# Fitting a nanobody to a DUF3189 protein

The surface this nanobody covers is a patch of β-strands rich in tyrosines, bordered by a lysine-bearing loop and hydrophobic stretches of helix. It belongs to a DUF3189 family protein from *Alkaliphilus*. All structures and outcomes here are computed predictions, and real binding may differ.

Target sequence: MKIIYIFRNNDYAAILAAYIHLKINIPPNLEQAPLKKMKLYYMGVDEEQRQVYLLKYSMKKHILMNILHGVGNIFNEGIRIIELKRFDGFLNNVYARYTNQYKMKKYRKELEDYIHENNL

Starting nanobody: QVQLVESGGGLVQAGGSLRLSCAASGFTVSDDSMHWYRQAPGKEREWVAAIALLGGVTHYADSVKGRFTISRDNAKNTVYLQMNSLKPEDTAVYYCNVLRVDSDGVIPDYWGQGTQVTVSA

Predicted structure:
């Protein structure tokens, strides 16, 4: 099975979602080079042997969904697409994350709950 | 156009070793995550190993961990699967794979023809 996290803007939320899903320790200062649009980033495999990907998309969502569902046919396996939309508007600025650390703790908890609600 | 050509398969005795090669064209192997899959007769294709985009982080299925090593040679645009301590249950056709979505929304066929590995008891 392939799990694909999709987002438009917030690279921090996407990387954090992958770390939470894969149970990787999250460093206090999570710094990352910008993710390229329309590139699949393989992040690892979870305990259930599901492959985890990130995709920063720039096309219309319904077109992307049709393309990604086609991947299931090519690989003959299940595909789950997880939208980060309510987390996608969060500030993608390292400085803003540091100046508002209390909100960052709540934000991480909300993202953890979202991942758990999707059985991830 | 993305193409993947696997080679290096053959017949080997249990406990032996083989190195598989995957020659890539139409993209640069260092710019994408590369995977190995295998398919035994009458079974579904299963994932074996991956090498991540940057940094060369590797991942393995539990059934091959400690015995198989994935690597890449950027100069040759080639990915390898070193298979050690081979067992009869490793008998399969081995495929390399890349998952790409291009800017036009096309998903090319990401599979080569595969290479047969047969491990005799």
């Amino acid at each position: 099975m392939k799990i694909i996290y999709i987002f438009r803007n917030n690279d921090y939320a996407a990387i954090l979602a992958a770390y939470i899903h894969l149970k990787i320790n999250i460093p206090p200062n999570l710094e990352q080079a910008p993710l390229k649009k329309m590139k699949l980033y393989y992040m690892g495999v979870d305990e259930e042997q599901r492959q985890v990907y990130l995709l920063k998309y720039s096309m219309k969502k319904h077109i992307l969904m049709n393309i990604l569902h086609g991947v299931g046919n090519i690989f003959n396996e299940g595909i789950r697409i997880i939208e980060l939309k309510r987390f996608d508007g969060f500030l993608n600025n390292v400085y803003a994350r540091y100046t508002n650390q209390y909100k960052m703790k709540k934000y991480r908890k909300e993202l953890e709950d979202y991942i758990h609600e999707n059985n991830l | 156009q993305v193409q993947l050509v696997e080679s290096g398969g053959g017949l080997v005795q249990a406990g032996g070793s083989l190195r598989l090669s995957c020659a890539a064209s139409g993209f640069t192997v260092s710019d994408d995550s590369m995977h190995w899959y295998r398919q035994a007769p009458g079974k579904e294709r299963e994932w074996v190993a991956a090498i991540a985009l940057l940094g060369g982080v590797t991942h393995y299925a539990d059934s091959v961990k400690g015995r198989f090593t994935i690597s890449r040679d950027n100069a040759k645009n080639t990915v390898y699967l070193q298979m050690n301590s081979l067992k009869p249950e490793d008998t399969a056709v081995y495929y390399c794979n890349v998952l790409r979505v291009d800017s036009d929304g096309v998903i090319p066929d990401y599979w080569g023809q595969g290479t047969q590995v047969t491990v005799s008891a």

Residues are numbered sequentially along each chain, without an antibody numbering scheme. At the start, the binder's Ser33, His35, Ala50 and His59 surround target Tyr42, while its Asp32 forms a salt bridge with target Lys39. The third binding loop, CDR3, adds hydrophobic contacts. Each candidate makes one or more swaps in the working design, the best nanobody so far.

## 1. Ala52→Ser/Arg100→Ile

Is Ala52→Ser/Arg100→Ile likely to strengthen binding? No, it is predicted to weaken it greatly. In the working design, Ala52 grazes target Tyr42, and Arg100 sits near the similarly charged target Lys39. The candidate cannot be placed reliably on the target, so no new contacts explain the loss.

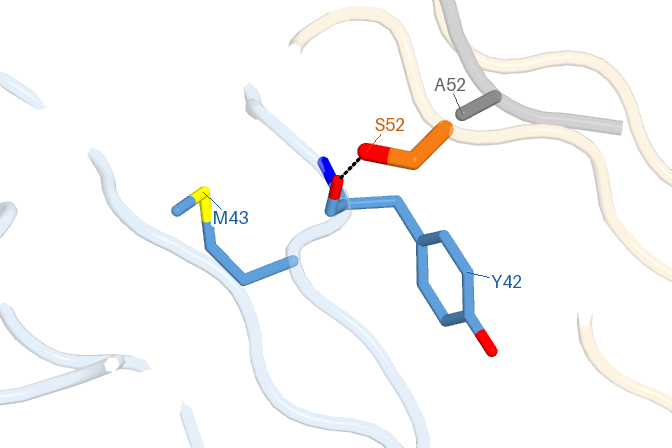
Ala52→Ser beside target Tyr42 and Met43, with the old side chain in gray, the new one in orange and target residues in blue. Only one of the repeated predictions is pictured each time, with dashes for its possible hydrogen bonds; some don't hold up in repeat predictions, and the text doesn't count them.

## 2. Val57→Ile/Arg100→Ile

What does Val57→Ile/Arg100→Ile do to target engagement? Predicted engagement is far weaker. Binder Val57 has no lasting target contact to lose, and the candidate's position is uncertain. Removing the charge at binder position 100 looks sensible, so the contacts leave this result unexplained.

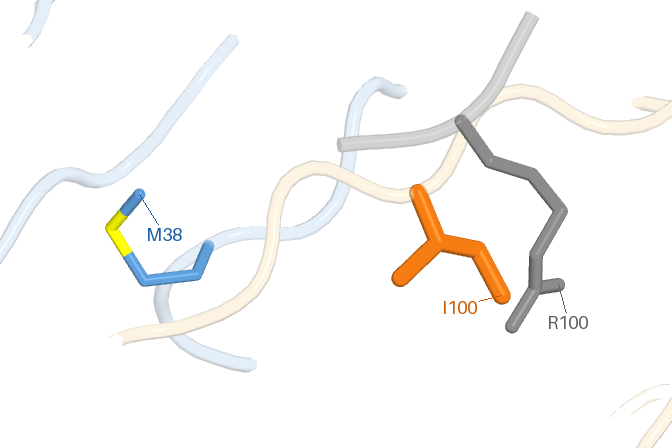
Arg100→Ile with target Met38.

## 3. Ala50→Thr/Ala52→Arg/Val101→Leu

Should Ala50→Thr/Ala52→Arg/Val101→Leu count as a gain in binding? No, the model predicts a large loss. The binder's two alanines lie by target Tyr42, and its Val101 rests against target Leu40. All three side chains grow, and no convincing complex emerges. Crowding is plausible, though no single swap can be blamed.

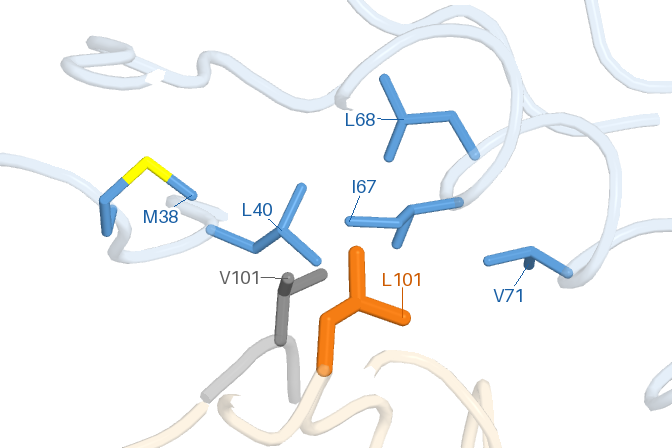
Val101→Leu overlaid on the earlier design's pose, with target Met38, Leu40, Ile67, Leu68 and Val71.

## 4. Asp32→Ala/Ser33→Thr

If the working design acquires Asp32→Ala/Ser33→Thr, which way does binding move? Sharply downward, in the prediction. Alanine cannot keep the salt bridge to target Lys39, and threonine adds a methyl group beside target Tyr42. Either might explain why the candidate finds no clear seat.

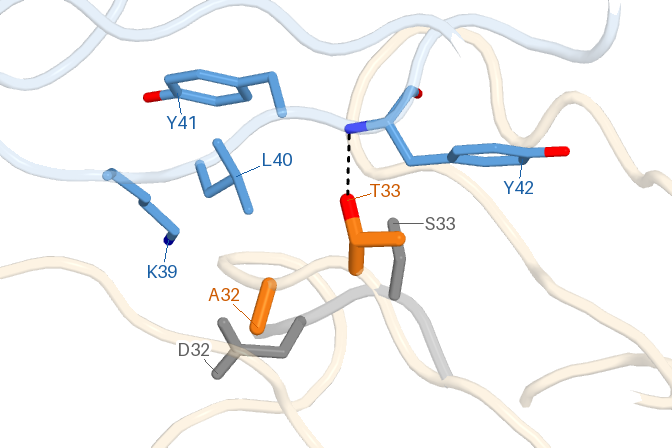
Ser33→Thr and Asp32→Ala with target Lys39, Leu40, Tyr41 and Tyr42.

## 5. Asp32→Asn/Ala52→Ser/Pro108→Glu

Would Asp32→Asn/Ala52→Ser/Pro108→Glu bind more weakly than the working design, or more strongly? More strongly, the model predicts, and all three swaps carry forward. The new Ser52 hydrogen-bonds to the backbone of target Tyr42, which an alanine side chain cannot do. Binder Asn32 gives up the salt bridge, and position 108 loses a faint touch on target Ile74.

The whole nanobody also shifts. Its Asp31 trades a backbone hydrogen bond with target Lys39 for a salt bridge with target Lys36. Its Ser33 bonds to the backbone of target Leu40 and its Trp47 meets target Tyr42, while its Tyr37 leaves target Lys2 and Phe75. Ser52 also appears in candidate 1, so the gain may depend on this combination.

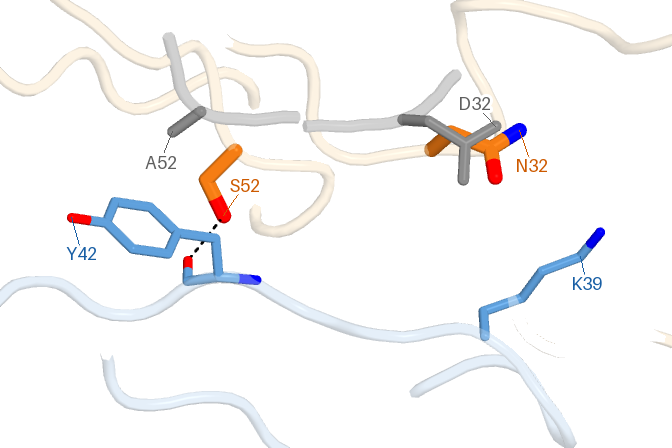
Ala52→Ser and Asp32→Asn with target Lys39 and Tyr42.

## 6. Leu99→Val

Does Leu99→Val give the target a stronger partner? No, a much weaker one is expected. Binder Leu99 nestles against target Lys2, Leu40 and Tyr53, and with valine the complex becomes uncertain. The shorter side chain probably cannot span that space.

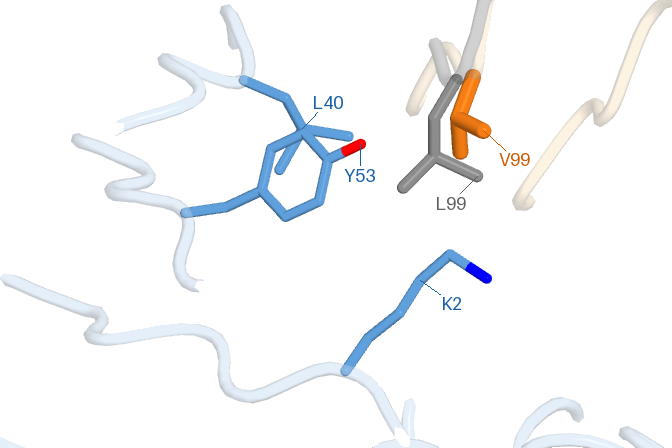
Leu99→Val overlaid on the earlier design's pose, with target Lys2, Leu40 and Tyr53.

## 7. Arg100→Ile

Is Arg100→Ile alone likely to strengthen binding? Yes, predicted binding improves, and the swap joins the working design. Isoleucine only brushes target Leu40, so the benefit probably comes from removing a positive charge near target Lys39. The same swap appears in candidates 1 and 2, where its companions or the earlier binding arrangement may mask that benefit.

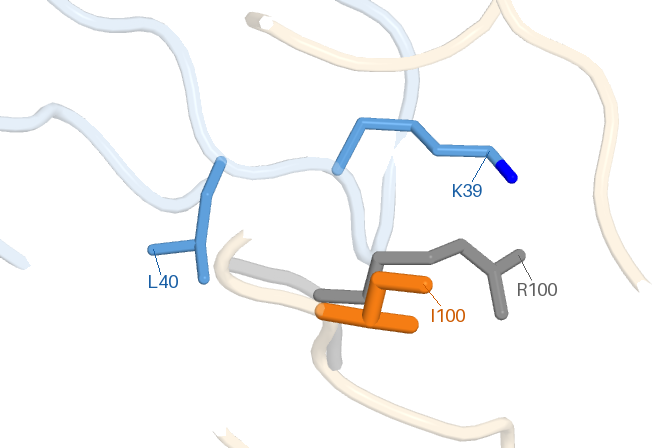
Arg100→Ile with target Lys39 and Leu40.

## 8. Ala50→Phe/Leu54→Phe/Ser103→Ile

How does Ala50→Phe/Leu54→Phe/Ser103→Ile affect engagement? Modelled engagement falls steeply. Beforehand, binder Ala50 touches target Tyr42, binder Leu54 meets target Tyr41 and Met43, and binder Ser103 skims target Met38 and Ile63. The candidate has no dependable placement. A ring at position 50 might crowd the tyrosine, but that swap is not tested alone.

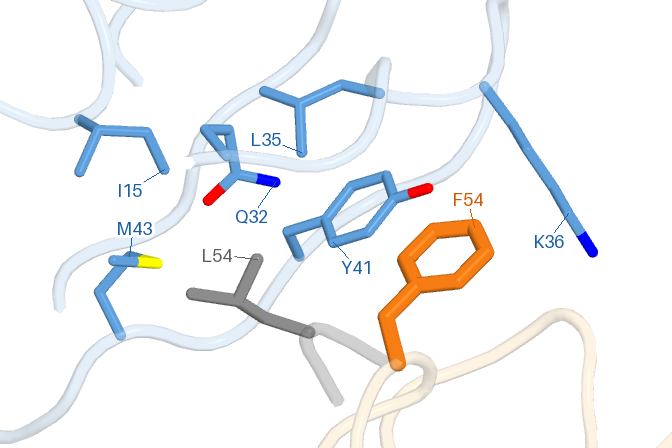
Leu54→Phe overlaid on the earlier design's pose, with target Ile15, Leu35, Tyr41 and Met43.

## 9. Leu54→Val

Does Leu54→Val qualify as a gain in binding? No, the computed loss is large. Leucine touches both Tyr41 and Met43 on the target, while valine keeps only Tyr41. This suggests that position 54 needs reach as well as hydrophobicity.

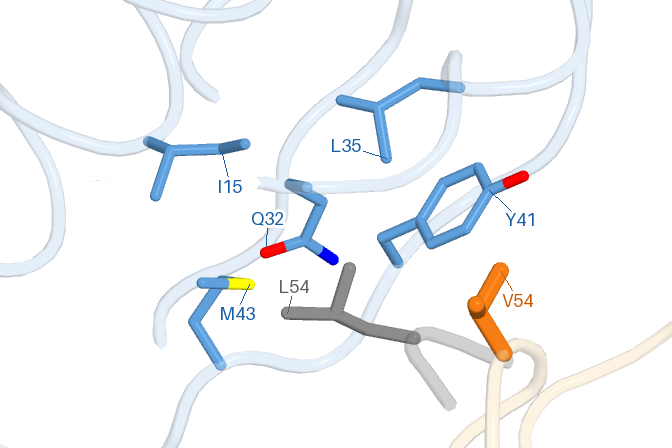
Leu54→Val with target Ile15, Gln32, Leu35, Tyr41 and Met43.

## 10. Val101→Thr/Asp102→Glu

Where would binding go with Val101→Thr/Asp102→Glu? Far downward, the model suggests. Binder Val101 sits among target Met38, Lys39, Leu40 and Leu55, while binder Asp102 hardly reaches that methionine. No reliable arrangement follows the swaps. Threonine's hydroxyl may be costly in such an oily spot, although the glutamate could contribute.

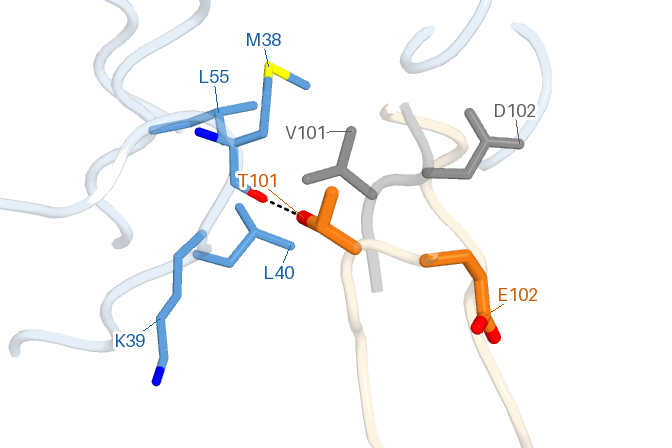
Val101→Thr and Asp102→Glu with target Met38, Lys39, Leu40 and Leu55.

## 11. Asp31→Trp/Leu53→Tyr

Would Asp31→Trp/Leu53→Tyr make binding weaker or stronger? Much weaker, by prediction. Binder Asp31 pairs with target Lys36, and binder Leu53 lies against target Lys39 and Tyr41. The candidate's placement is unresolved, perhaps because it forfeits the salt bridge while bringing two bulky rings to the same loop.

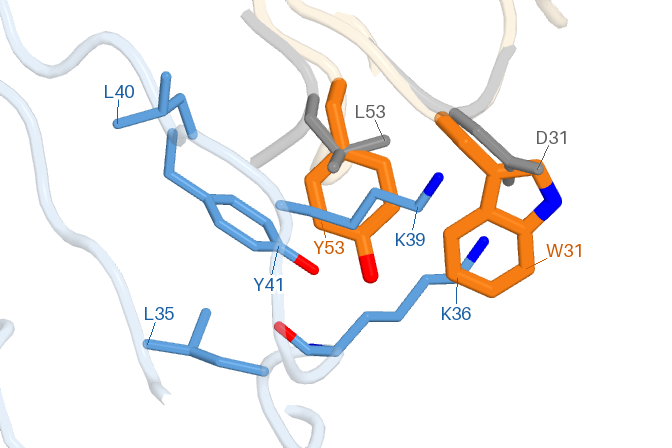
Leu53→Tyr and Asp31→Trp overlaid on the earlier design's pose, with target Lys36, Lys39 and Tyr41.

## 12. Leu54→Phe/Asp104→Glu

Does the target get a stronger partner from Leu54→Phe/Asp104→Glu? Yes, a stronger one is predicted, and both swaps are kept. Phenylalanine retains leucine's contacts with target Tyr41 and Met43 and extends to target Ile15 and Leu35. Glutamate preserves aspartate's hydrogen bond to target His62 and its backbone hydrogen bond with target Asn66. Binder Ser52 also settles against target Tyr42.

Fuller coverage of a hydrophobic patch is the likeliest explanation, though the two swaps are not separated. The result also suggests that candidate 8's trouble involves its other swaps.

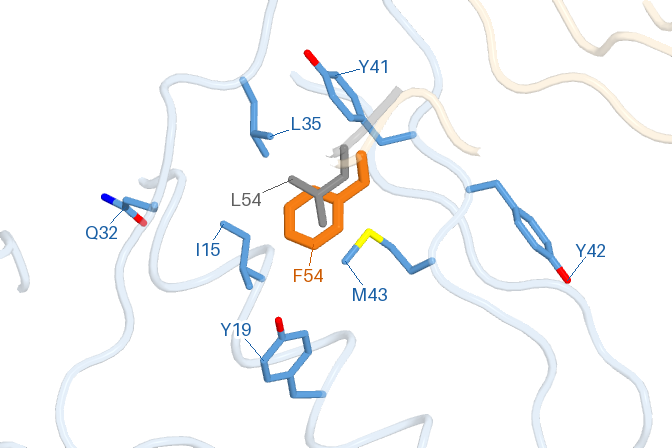
Leu54→Phe with target Ile15, Leu35, Tyr41 and Met43.

## 13. Asp31→Gln/Ser52→Asn/Ile107→Leu

Is Asp31→Gln/Ser52→Asn/Ile107→Leu likely to tighten binding? No, it is expected to loosen it greatly. Glutamine removes the charge facing target Lys36, and asparagine needs more room than serine beside target Tyr42. Binder Ile107 has only glancing contacts beforehand. Without a trustworthy complex, the first two swaps remain suspects only.

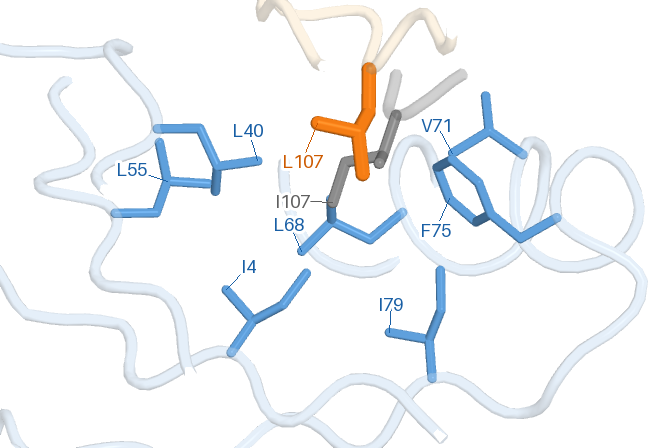
Ile107→Leu with target Ile4, Leu40, Leu55, Leu68, Val71, Phe75 and Ile79.

## 14. Ile100→Val/Ile107→Thr

What follows for engagement from Ile100→Val/Ile107→Thr? A large predicted drop. Binder Ile100 just reaches target Leu40, and binder Ile107 lightly touches target Ile4, Leu40, Leu55 and Ile79. The candidate has no well-defined position. Polar threonine may suit those neighbors poorly, but such faint contacts do not fully explain the loss.

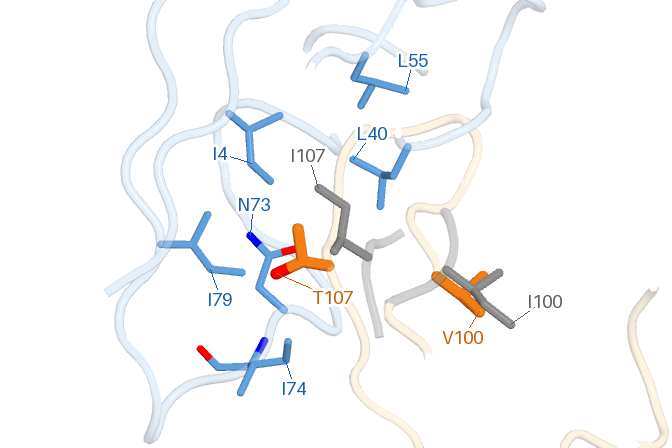
Ile107→Thr and Ile100→Val overlaid on the earlier design's pose, with target Ile4, Leu40, Leu55 and Ile79.

## 15. Ser52→Trp

Should Ser52→Trp be considered a gain in binding? No, it loses heavily in the model. Serine fits against target Tyr42 and hydrogen-bonds to its backbone. With tryptophan there is no credible fit, probably because the large ring overfills the space and sacrifices that bond.

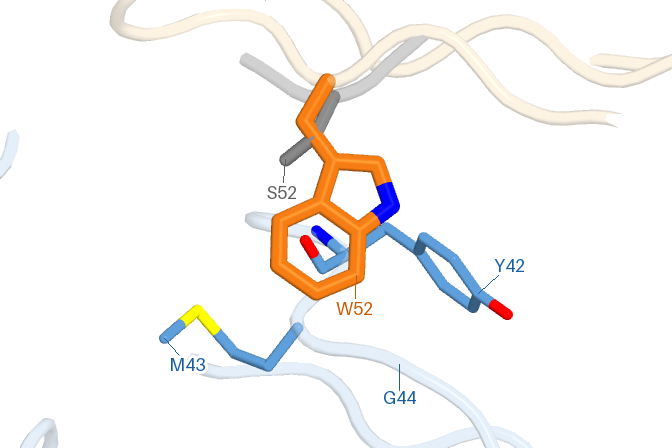
Ser52→Trp overlaid on the earlier design's pose, with target Tyr42, Met43 and Gly44.

## 16. Phe54→Tyr/Leu99→Thr/Ile107→Leu

If the working design takes on Phe54→Tyr/Leu99→Thr/Ile107→Leu, which way does binding move? Downward, according to the prediction. Binder Tyr54 gains a hydrogen bond to target Tyr19 but loses target Leu35, and binder Leu107 makes firmer hydrophobic contacts, including target Val71 and Phe75.

Meanwhile, binder Thr99 keeps target Leu40 but loses target Lys2 and Tyr53. Other contacts slip too, including binder Glu104's bond to target His62. These losses apparently outweigh the gains, consistent with the cost of shortening Leu99 in candidate 6.

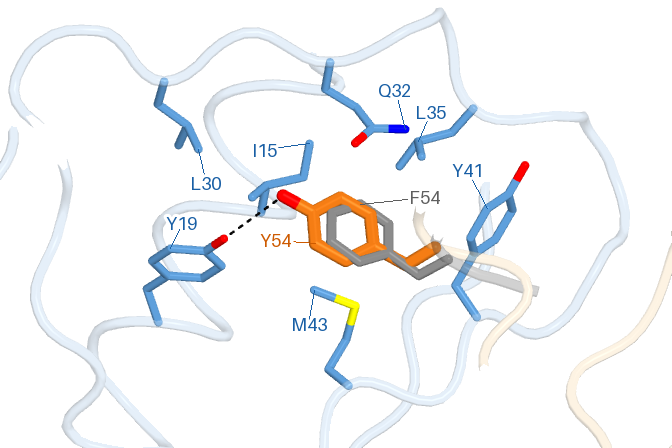
Phe54→Tyr with target Ile15, Tyr19, Gln32, Leu35, Tyr41 and Met43.

## 17. Leu53→His/Glu104→Val

Would Leu53→His/Glu104→Val hold the target more weakly or more strongly? More weakly, as modelled. Histidine keeps target Tyr41 but loses target Lys39. Valine retains the backbone bond with target Asn66 but has no polar side chain for target His62. The binder also loses its Asp31 salt bridge and its Ser33 bond to target Leu40. New contacts with target Gln51 and Val45 apparently do not compensate.

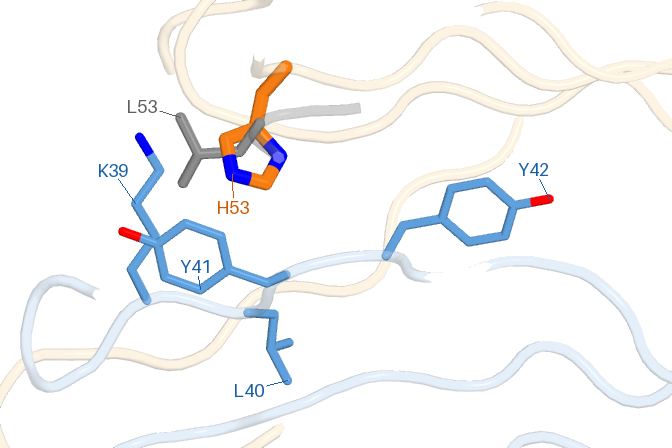
Leu53→His with target Lys39, Leu40, Tyr41 and Tyr42.

## 18. Ser52→Leu

Does Ser52→Leu offer the target a stronger partner? No, a far weaker one is predicted. Leucine lacks the hydroxyl available to bond with the backbone of target Tyr42, and the model cannot settle on a complex. As with tryptophan, extra bulk and lost hydrogen bonding are the likely causes.

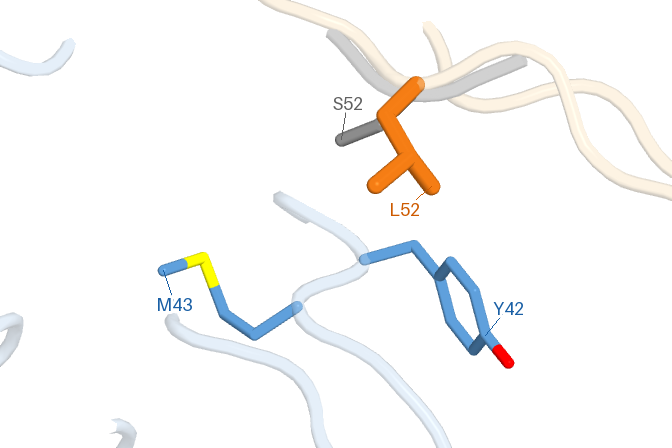
Ser52→Leu overlaid on the earlier design's pose, with target Tyr42 and Met43.

## What this target wants from a binder

The best design is candidate 12, predicted to bind far better than the start. It carries Asp32→Asn/Ala52→Ser/Leu54→Phe/Arg100→Ile/Asp104→Glu/Pro108→Glu.

Final nanobody: QVQLVESGGGLVQAGGSLRLSCAASGFTVSDNSMHWYRQAPGKEREWVAAISLFGGVTHYADSVKGRFTISRDNAKNTVYLQMNSLKPEDTAVYYCNVLIVDSEGVIEDYWGQGTQVTVSA

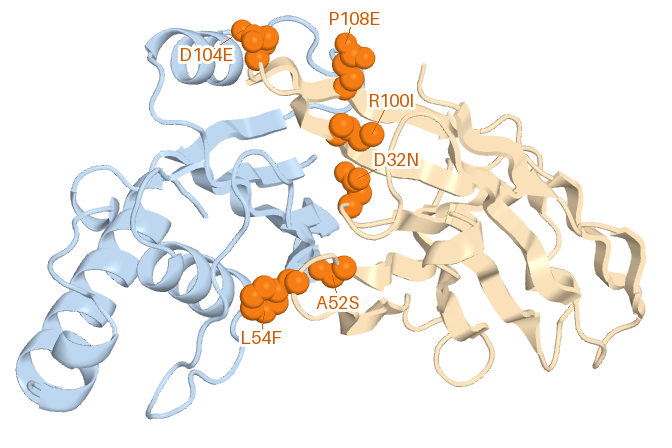
The whole final complex, with the target in pale blue, the binder in pale orange and side chains that differ from the start as orange spheres.

The predictions favor a close fit around target Tyr42. The binder's His35, Trp47 and His59 supply rings, while its Ser33, Ala50 and Ser52 stay small, with both serines hydrogen-bonding to the target backbone. Every candidate that enlarges these three beyond their final size fares far worse, though only position 52 is tested alone.

Around that center, the model prefers hydrophobic side chains with enough reach. On the binder, that means Leu53 against target Lys39 and Tyr41, Phe54 across target Ile15, Leu35, Tyr41 and Met43, and Leu99 and Val101 beside target Leu40. The favored polar anchors are binder Asp31, facing target Lys36, and a hydrogen-bonding residue such as binder Glu104, facing target His62.

The predictions argue against bulk at binder position 52, shortening at 54 or 99 and, in this binding arrangement, a positive charge at 100 beside target Lys39. More tentatively, since the evidence comes from combined swaps, they also disfavor polar side chains at binder positions 101 and 107.